Student: A tryptophan sits on a strand in the site this binder is meant to cover. What protein is it part of?

Tutor: Subunit 2 of molybdopterin (MPT) converting factor from Thermoplasmatales. Every structure and binding outcome we discuss is a computed prediction, not a measurement.

Student: Here is the target sequence: MIEFTNDKINKDKIIDSLRSGMAGAIVTFSGTVRSFDETSDNIRALYYEAYIDMAESIIRGIIDDAKSRYNIIDASVSQRLGIIPVGDESIYIAVSAPHRNDAFDACRFIIDRIKTEPPIWKKEIYNDSELWKSDFK

And the starting design, a 64-residue minibinder: QLTEEEKLKRIIEKLREFLGIKIEKSDDVVEVFEDTIKSYRAKELVKFLKKIVKKQGKEFRIID

Folding the sequences together gives this model.
Amino acid sequence: MIEFTNDKINKDKIIDSLRSGMAGAIVTFSGTVRSFDETSDNIRALYYEAYIDMAESIIRGIIDDAKSRYNIIDASVSQRLGIIPVGDESIYIAVSAPHRNDAFDACRFIIDRIKTEPPIWKKEIYNDSELWKSDFK
Amino acid sequence: QLTEEEKLKRIIEKLREFLGIKIEKSDDVVEVFEDTIKSYRAKELVKFLKKIVKKQGKEFRIID
């Protein structure tokens, strides 16, 4: 499942969608919004935009590549768009596999590629200003 | 919001960097060089680029 949502990410729904008698592991990644990065220590929120149809196609390709490299059953990606306050999740990834090593490796492979490949953009929001970040941070 | 022009620029840079596709952009035209489209995935993503370019009222060309 690949989801783009303006609402808080429903992690229970995502985990429920991955239940299987074939699964011996589910590994998850939560990307949470920090109040700082290497250029600022006063981040109040992030704002995310995407070209949703193209981003979905690219993420599906990333999941397919993960399935070809690792013995996984399924993977889900949920990206929150719009304004996301510090402490909330911006992205949630869940991978199910028969064995934990494949679930861990695939989850890492998926997040590392999602960070750079799809047309998903973030803006840092400060108290009195804002800044669109480059695609390659 | 990012402007539509800035979104188009960022998409083109991703296609150049991650897929090696040669793309020339002017104010009103986007040109994609067909001999640099090396995979089925690249071909699908070029179709998305075409839709985006046309939606912005620009001309899309494939260059042989």
């Amino acid at each position: 499942m690949i989801e783009f949502t303006n609402d808080k990410i429903n992690k229970d729904k995502i985990i429920d969608s991955l239940r299987s008698g074939m699964a011996g592991a589910i590994v998850t990644f939560s990307g949470t919004v920090r109040s700082f990065d290497e250029t600022s220590d006063n981040i109040r929120a992030l704002y995310y935009e995407a070209y949703i149809d193209m981003a979905e196609s690219i993420i599906r390709g990333i999941i397919d590549d993960a399935k070809s490299r690792y013995n996984i059953i399924d993977a889900s990606v949920s990206q929150r768009l719009g304004i996301i306050p510090v402490g909330d999740e911006s992205i949630y990834i869940a991978v199910s596999a028969p064995h934990r090593n494949d679930a861990f490796d695939a989850c890492r492979f998926i997040i590392d590629r999602i960070k750079t490949e799809p047309p998903i953009w973030k803006k840092e929001i400060y108290n009195d200003s804002e800044l669109w970040k480059s695609d390659f941070k | 919001q990012l402007t539509e022009e800035e979104k188009l620029k960022r998409i083109i840079e991703k296609l150049r960097e991650f897929l090696g596709i040669k793309i020339e952009k002017s104010d009103d035209v986007v040109e994609v060089f067909e001999d640099t489209i090396k995979s089925y995935r690249a071909k699908e993503l070029v179709k998305f680029l075409k839709k985006i370019v046309k939606k912005q009222g620009k001309e899309f060309r494939i260059i042989d």

How do they meet?

Tutor: That tryptophan is target W121, touched by binder L2 in the opening loop and K7, R10 and I11 on helix 1. Binder helix 2 lies against target Y51 and the helix bearing M54 and I58. Each mutant is made from, and compared with, the best binder so far, which we call the template.

Student: Tell me whether Q1→S affects binding.

Tutor: It seems to: predicted binding improves, and this becomes the template. Glutamine at the binder's tip rests against target E49, while the smaller serine only grazes that residue and its neighbours. The contacts don't explain the gain.

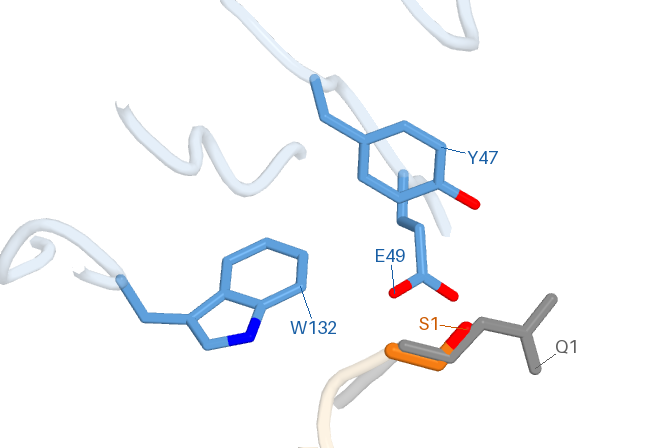
Q1→S near target Y47, E49 and W132, with the old side chain gray, the new one orange and target residues blue. Dashes in these pictures mark polar contacts in a single prediction; some don't hold up in repeat predictions, and the text doesn't count them.

Student: Is binding lower or higher after I52→R?

Tutor: Much lower, the prediction says. Isoleucine on helix 2 lies against target Y51, and with arginine the binder cannot be placed reliably. A charged side chain may be a poor substitute for nonpolar packing on that ring.

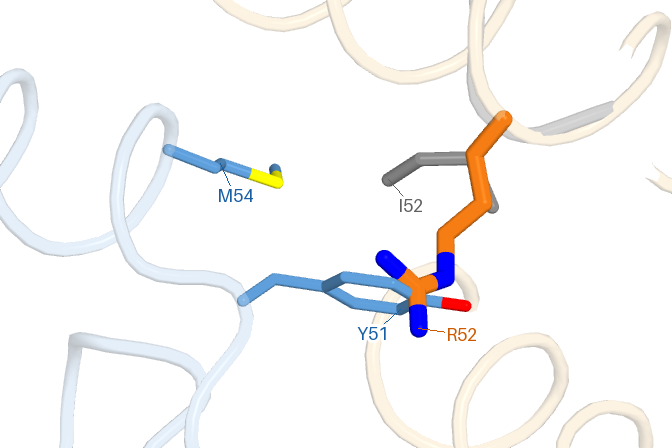
I52→R laid onto the template's pose, beside target Y51 and M54.

Student: Does R41→L leave binding intact?

Tutor: No, it is predicted to impair binding. In this template the helix 2 arginine just brushes target G61. Leucine reaches target I58, but binder I11 and K14 lose their packing on target P119 and D135, respectively. Those losses may outweigh the new hydrophobic contact.

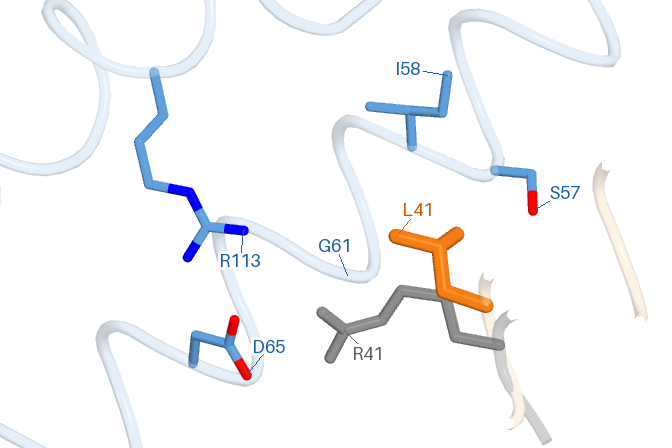
R41→L among target S57, I58, G61, D65 and R113.

Student: Does S1→F + E4→W strengthen binding?

Tutor: No, modelled binding gets far weaker. Binder S1 hardly meets the target, while E4 on helix 1 hydrogen-bonds to target Y51. With bulky aromatics at both positions no dependable complex emerges, and either could be responsible.

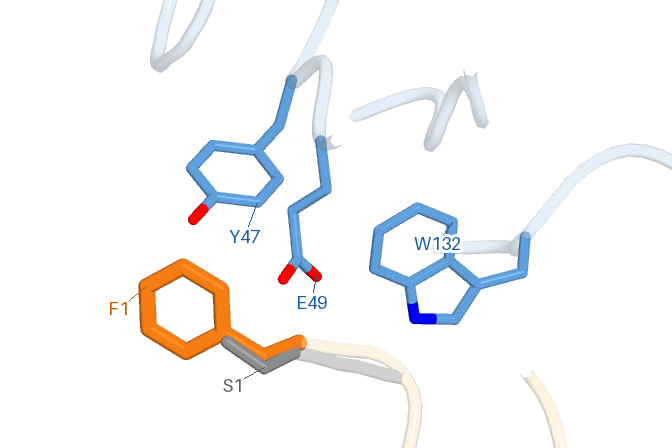
S1→F overlaid on the template's pose, near target Y47, E49 and W132.

Student: Tell me whether F48→L affects binding.

Tutor: It seems to: computed binding weakens. The helix 2 phenylalanine spans target D53, M54 and S57, and the smaller leucine misses S57. Binder R10 also lets go of target W121 and the K133 backbone, so the cost may extend to helix 1.

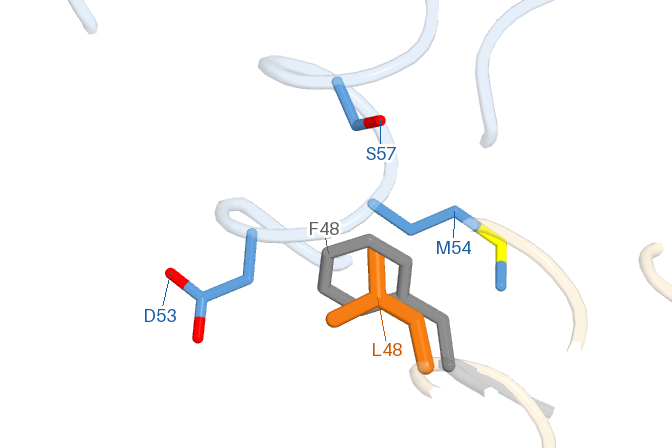
F48→L beside target D53, M54 and S57.

Student: Is binding lower or higher after E4→R?

Tutor: Far lower, as predicted binding goes. The glutamate that hydrogen-bonds to target Y51 is gone, and the binder's placement becomes uncertain. Reversing the charge next to binder K7 might matter more than the bond itself.

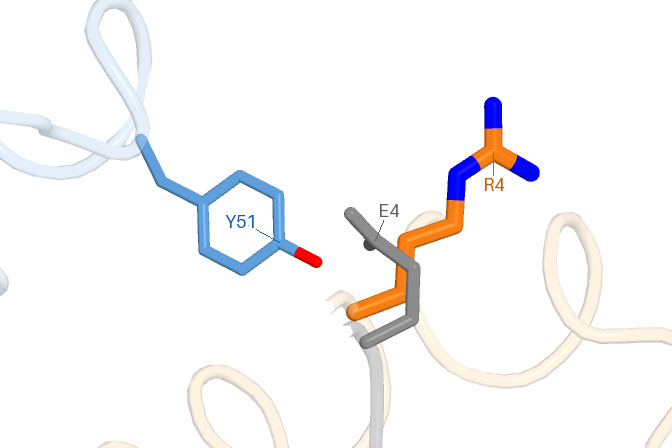
E4→R superimposed on the template's pose, with target Y51.

Student: Does K7→V leave binding intact?

Tutor: No, expected binding falls. Lysine does double duty: its charged tip pairs with target E49, and its hydrocarbon stem lies on target Y51 and W121. Valine, short and uncharged, keeps only W121. Binder E4's bond to Y51 and R10's salt bridge to target D135 also disappear.

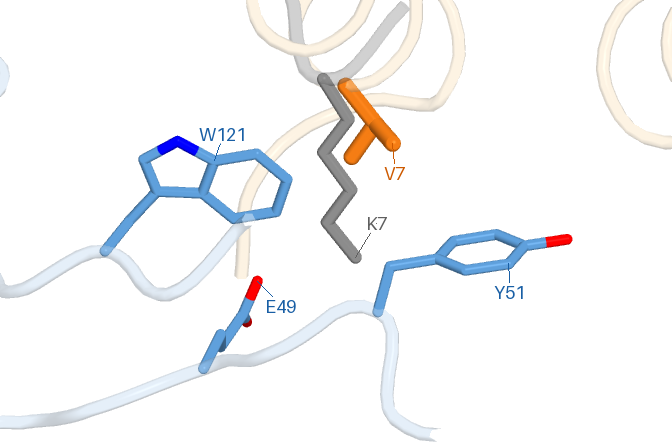
K7→V with target E49, Y51 and W121.

Student: Does I52→F strengthen binding?

Tutor: Yes, predicted binding strengthens greatly, and the mutation joins Q1→S in the template. Both side chains touch target Y51, but an aromatic ring plausibly fits the tyrosine better. Binder F48 gains packing and a backbone hydrogen bond with Y51, and binder S1 bonds to target E49, although binder E4 and K7 lose touch with Y51.

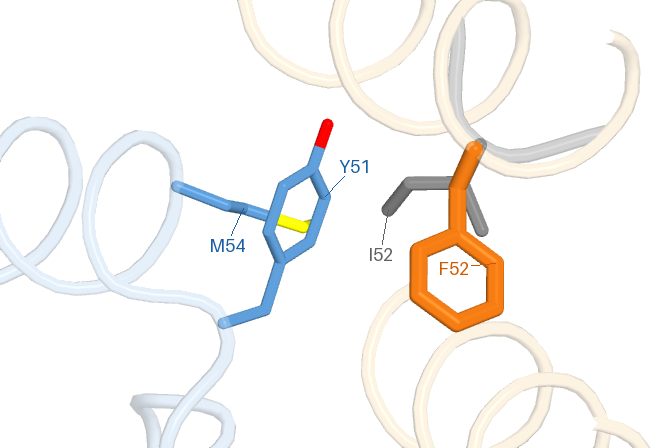
I52→F next to target Y51 and M54.

Student: Tell me whether F48→D affects binding.

Tutor: It seems to: modelled binding weakens. Aspartate keeps contact with target Y51 and M54 and hydrogen-bonds to S57, but no longer lies against D53. Binder L45 also leaves M54. A negative charge probably sits badly near the acidic D53 and the nonpolar methionine.

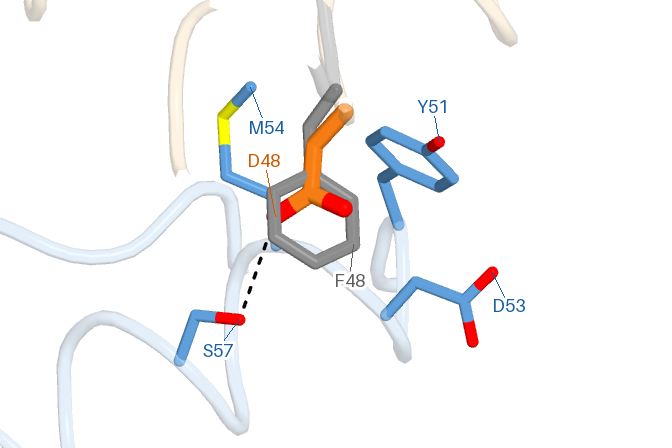
F48→D with target Y51, D53, M54 and S57.

Student: Is binding lower or higher after S1→R + K14→Q?

Tutor: Much lower in the prediction, even though arginine turns the hydrogen bond with target E49 into a salt bridge. On helix 1, K14 bonds to the backbone of target T116 and touches D135; glutamine instead bonds to the target's P118 backbone and touches P119. Losing lysine's reach and charge may be the cost, but the mutations aren't separated.

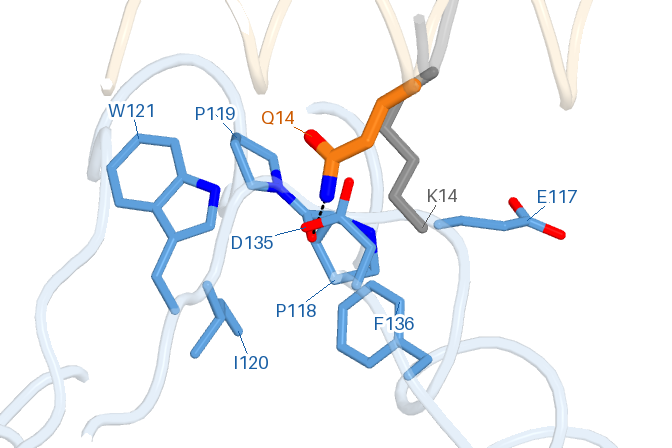
K14→Q near target E117 through W121, D135 and F136.

Student: Does R10→P leave binding intact?

Tutor: No, computed binding suffers badly, with no convincing arrangement of the pair. Arginine lies on target W121, hydrogen-bonds to the K133 backbone and pairs with D135. Proline cannot supply those polar contacts and probably distorts helix 1 too.

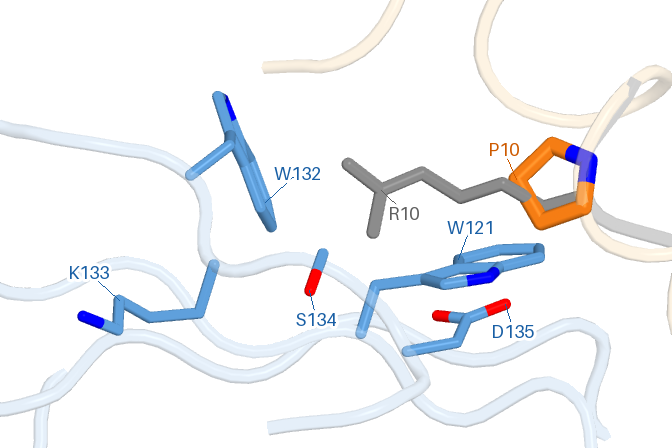
R10→P laid onto the template's pose, by target W121 and W132 through D135.

Student: Does S1→N + F48→L strengthen binding?

Tutor: No, it is predicted to get weaker. Asparagine trades serine's hydrogen bond for packing on target Y47 and E49, and leucine again misses target S57. Binder L2's backbone bond to E49 and R10's bridge to target D135 are lost. The drop resembles that with F48→L alone, leaving asparagine's share unclear.

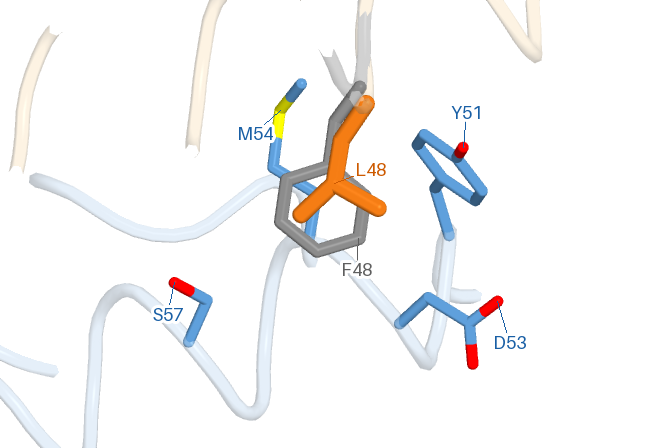
F48→L against target Y51, D53, M54 and S57.

Student: Tell me whether L2→A affects binding.

Tutor: It seems to: predicted binding weakens sharply, and the binder has no reliable position. Leucine nestles against target W121 and W132 while its backbone bonds to E49. Alanine could still offer that backbone, so the likelier loss is hydrophobic cover for the tryptophans.

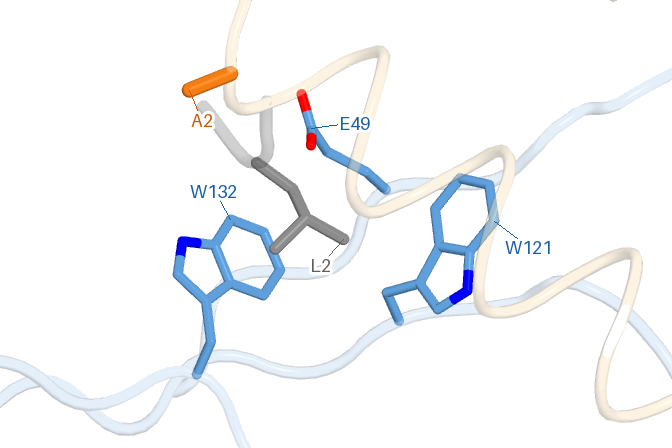
L2→A overlaid on the template's pose, with target E49, W121 and W132.

Student: Is binding lower or higher after R41→S?

Tutor: Far lower, as modelled. In this template arginine rests on target G61 and pairs with D65, despite the target's positive R113 nearby. Serine bonds to target E117 instead, while binder S1 and R10 lose their links to target E49 and D135. That suggests the binder shifts without arginine's long reach to the target helix.

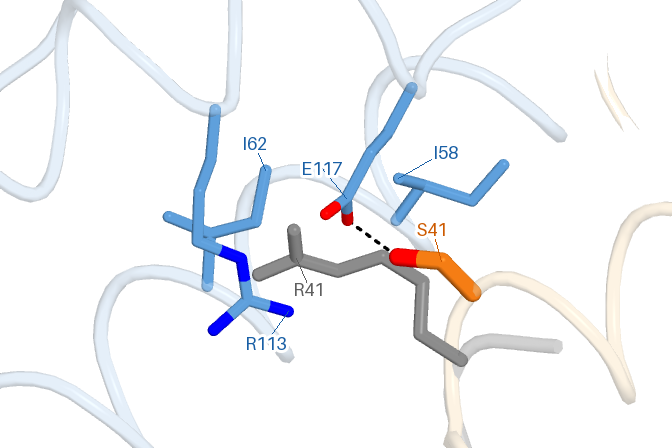
R41→S with the old binder laid onto the new pose, near target I58, I62, R113 and E117.

Student: Does E17→R + L45→F leave binding intact?

Tutor: Yes, predicted binding is essentially untouched, and the template stays. Position 17 on helix 1 touches target F136 with either charge. On helix 2, phenylalanine keeps leucine's contact with target I58 and exchanges M54 for S57. Binder K14 gains contacts with target E117 and P118, while binder K51 loses a salt bridge to target D53. Both mutations may be tolerated, or their effects may cancel.

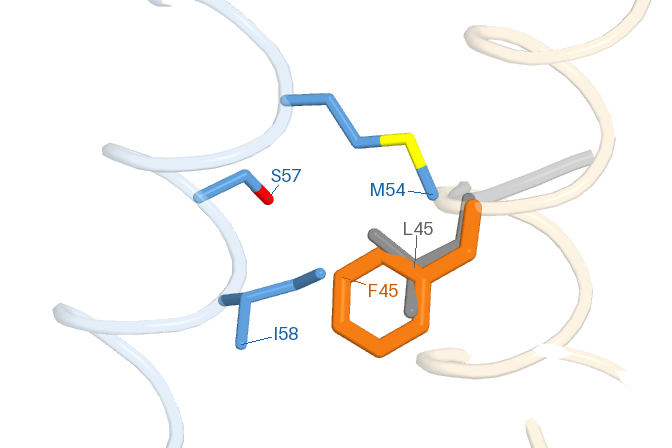
L45→F beside target M54, S57 and I58.

Student: Does L19→Q + F48→L strengthen binding?

Tutor: Yes, computed binding strengthens, and both enter the template. Position 19 on helix 1 has no lasting target contact before or after. L48 retains target Y51, D53 and M54 but not S57. Binder R41 gains packing on target R60 and a salt bridge with D64, though binder L2's backbone bond and L45's contact with M54 go.

Since F48→L alone lowers predicted binding in an earlier template, Q19 may help indirectly. It never appears alone, however, so the credit belongs to the pair.

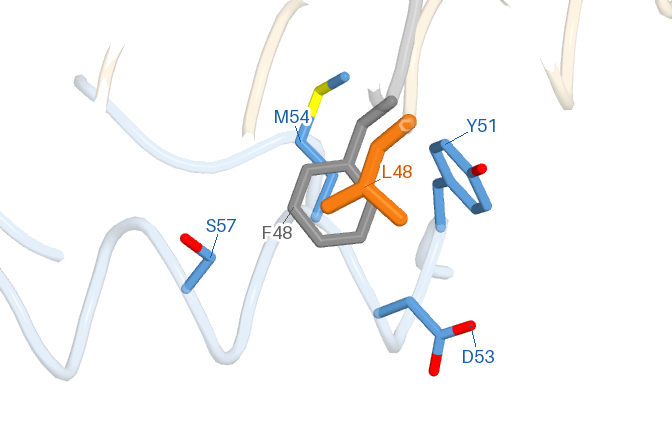
F48→L among target Y51, D53, M54 and S57.

Student: Tell me whether R10→S + F52→I affects binding.

Tutor: It seems to: expected binding drops steeply, leaving no trustworthy complex. Serine is presumably too short to span target W121, K133 and D135 as arginine does, and isoleucine removes the ring facing target Y51. Both could contribute.

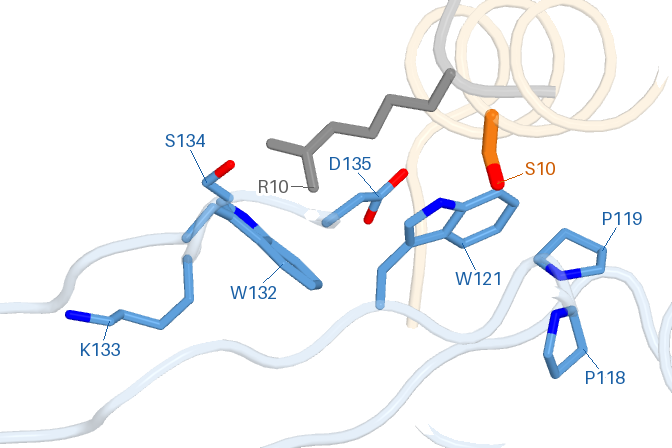
R10→S superimposed on the template's pose, near target P118, P119, W121 and W132 through D135.

Student: On this template, is binding lower or higher after K7→V?

Tutor: Much lower, by prediction. Lysine here pairs with target E49 and lies on W121, and with valine the binder's placement is uncertain. Valine fares poorly in both backgrounds, which suggests that this position needs length and positive charge.

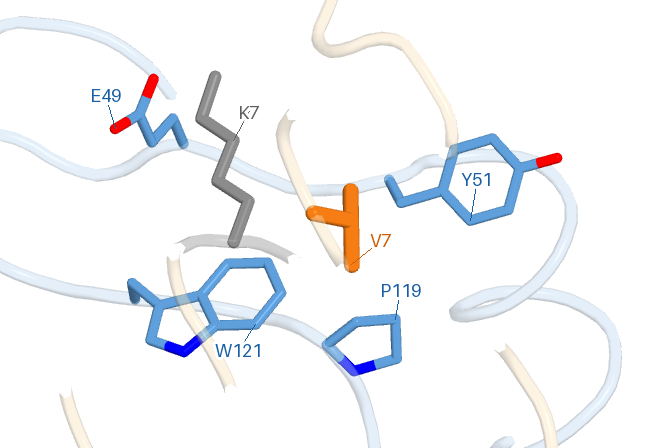
K7→V with target E49, Y51, P119 and W121.

Student: Which design comes out best overall?

Tutor: The one carrying Q1→S + L19→Q + F48→L + I52→F. It is predicted to bind far better than the start, with a confidently modelled interface.

Its sequence is: SLTEEEKLKRIIEKLREFQGIKIEKSDDVVEVFEDTIKSYRAKELVKLLKKFVKKQGKEFRIID

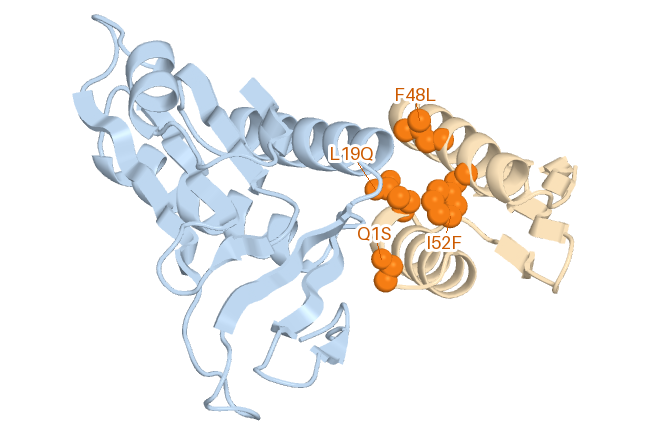
The whole final complex, with the target pale blue, the binder pale orange and side chains that differ from the start as orange spheres.

Student: So what does this target want from a binder?

Tutor: Around target W121, the predictions favor a sizeable hydrophobic side chain at binder position 2 and long, positive ones at 7 and 10, which lie on the ring and pair with target E49 and D135. Binder I11 and F18 add packing, though neither is varied, and K14 seems worth keeping near target T116.

On helix 2, they favor an aromatic at 52 against target Y51, a nonpolar residue at 48 over target M54, and arginine at 41 within reach of target D64 or D65. The choice between leucine and phenylalanine at 48 appears to depend on the accompanying mutations. Binder positions 17 and 45 look more forgiving, and a small serine suits position 1.

They argue against shortening binder L2, K7 or R41, putting proline at 10, aspartate at 48, or arginine at 4 or 52.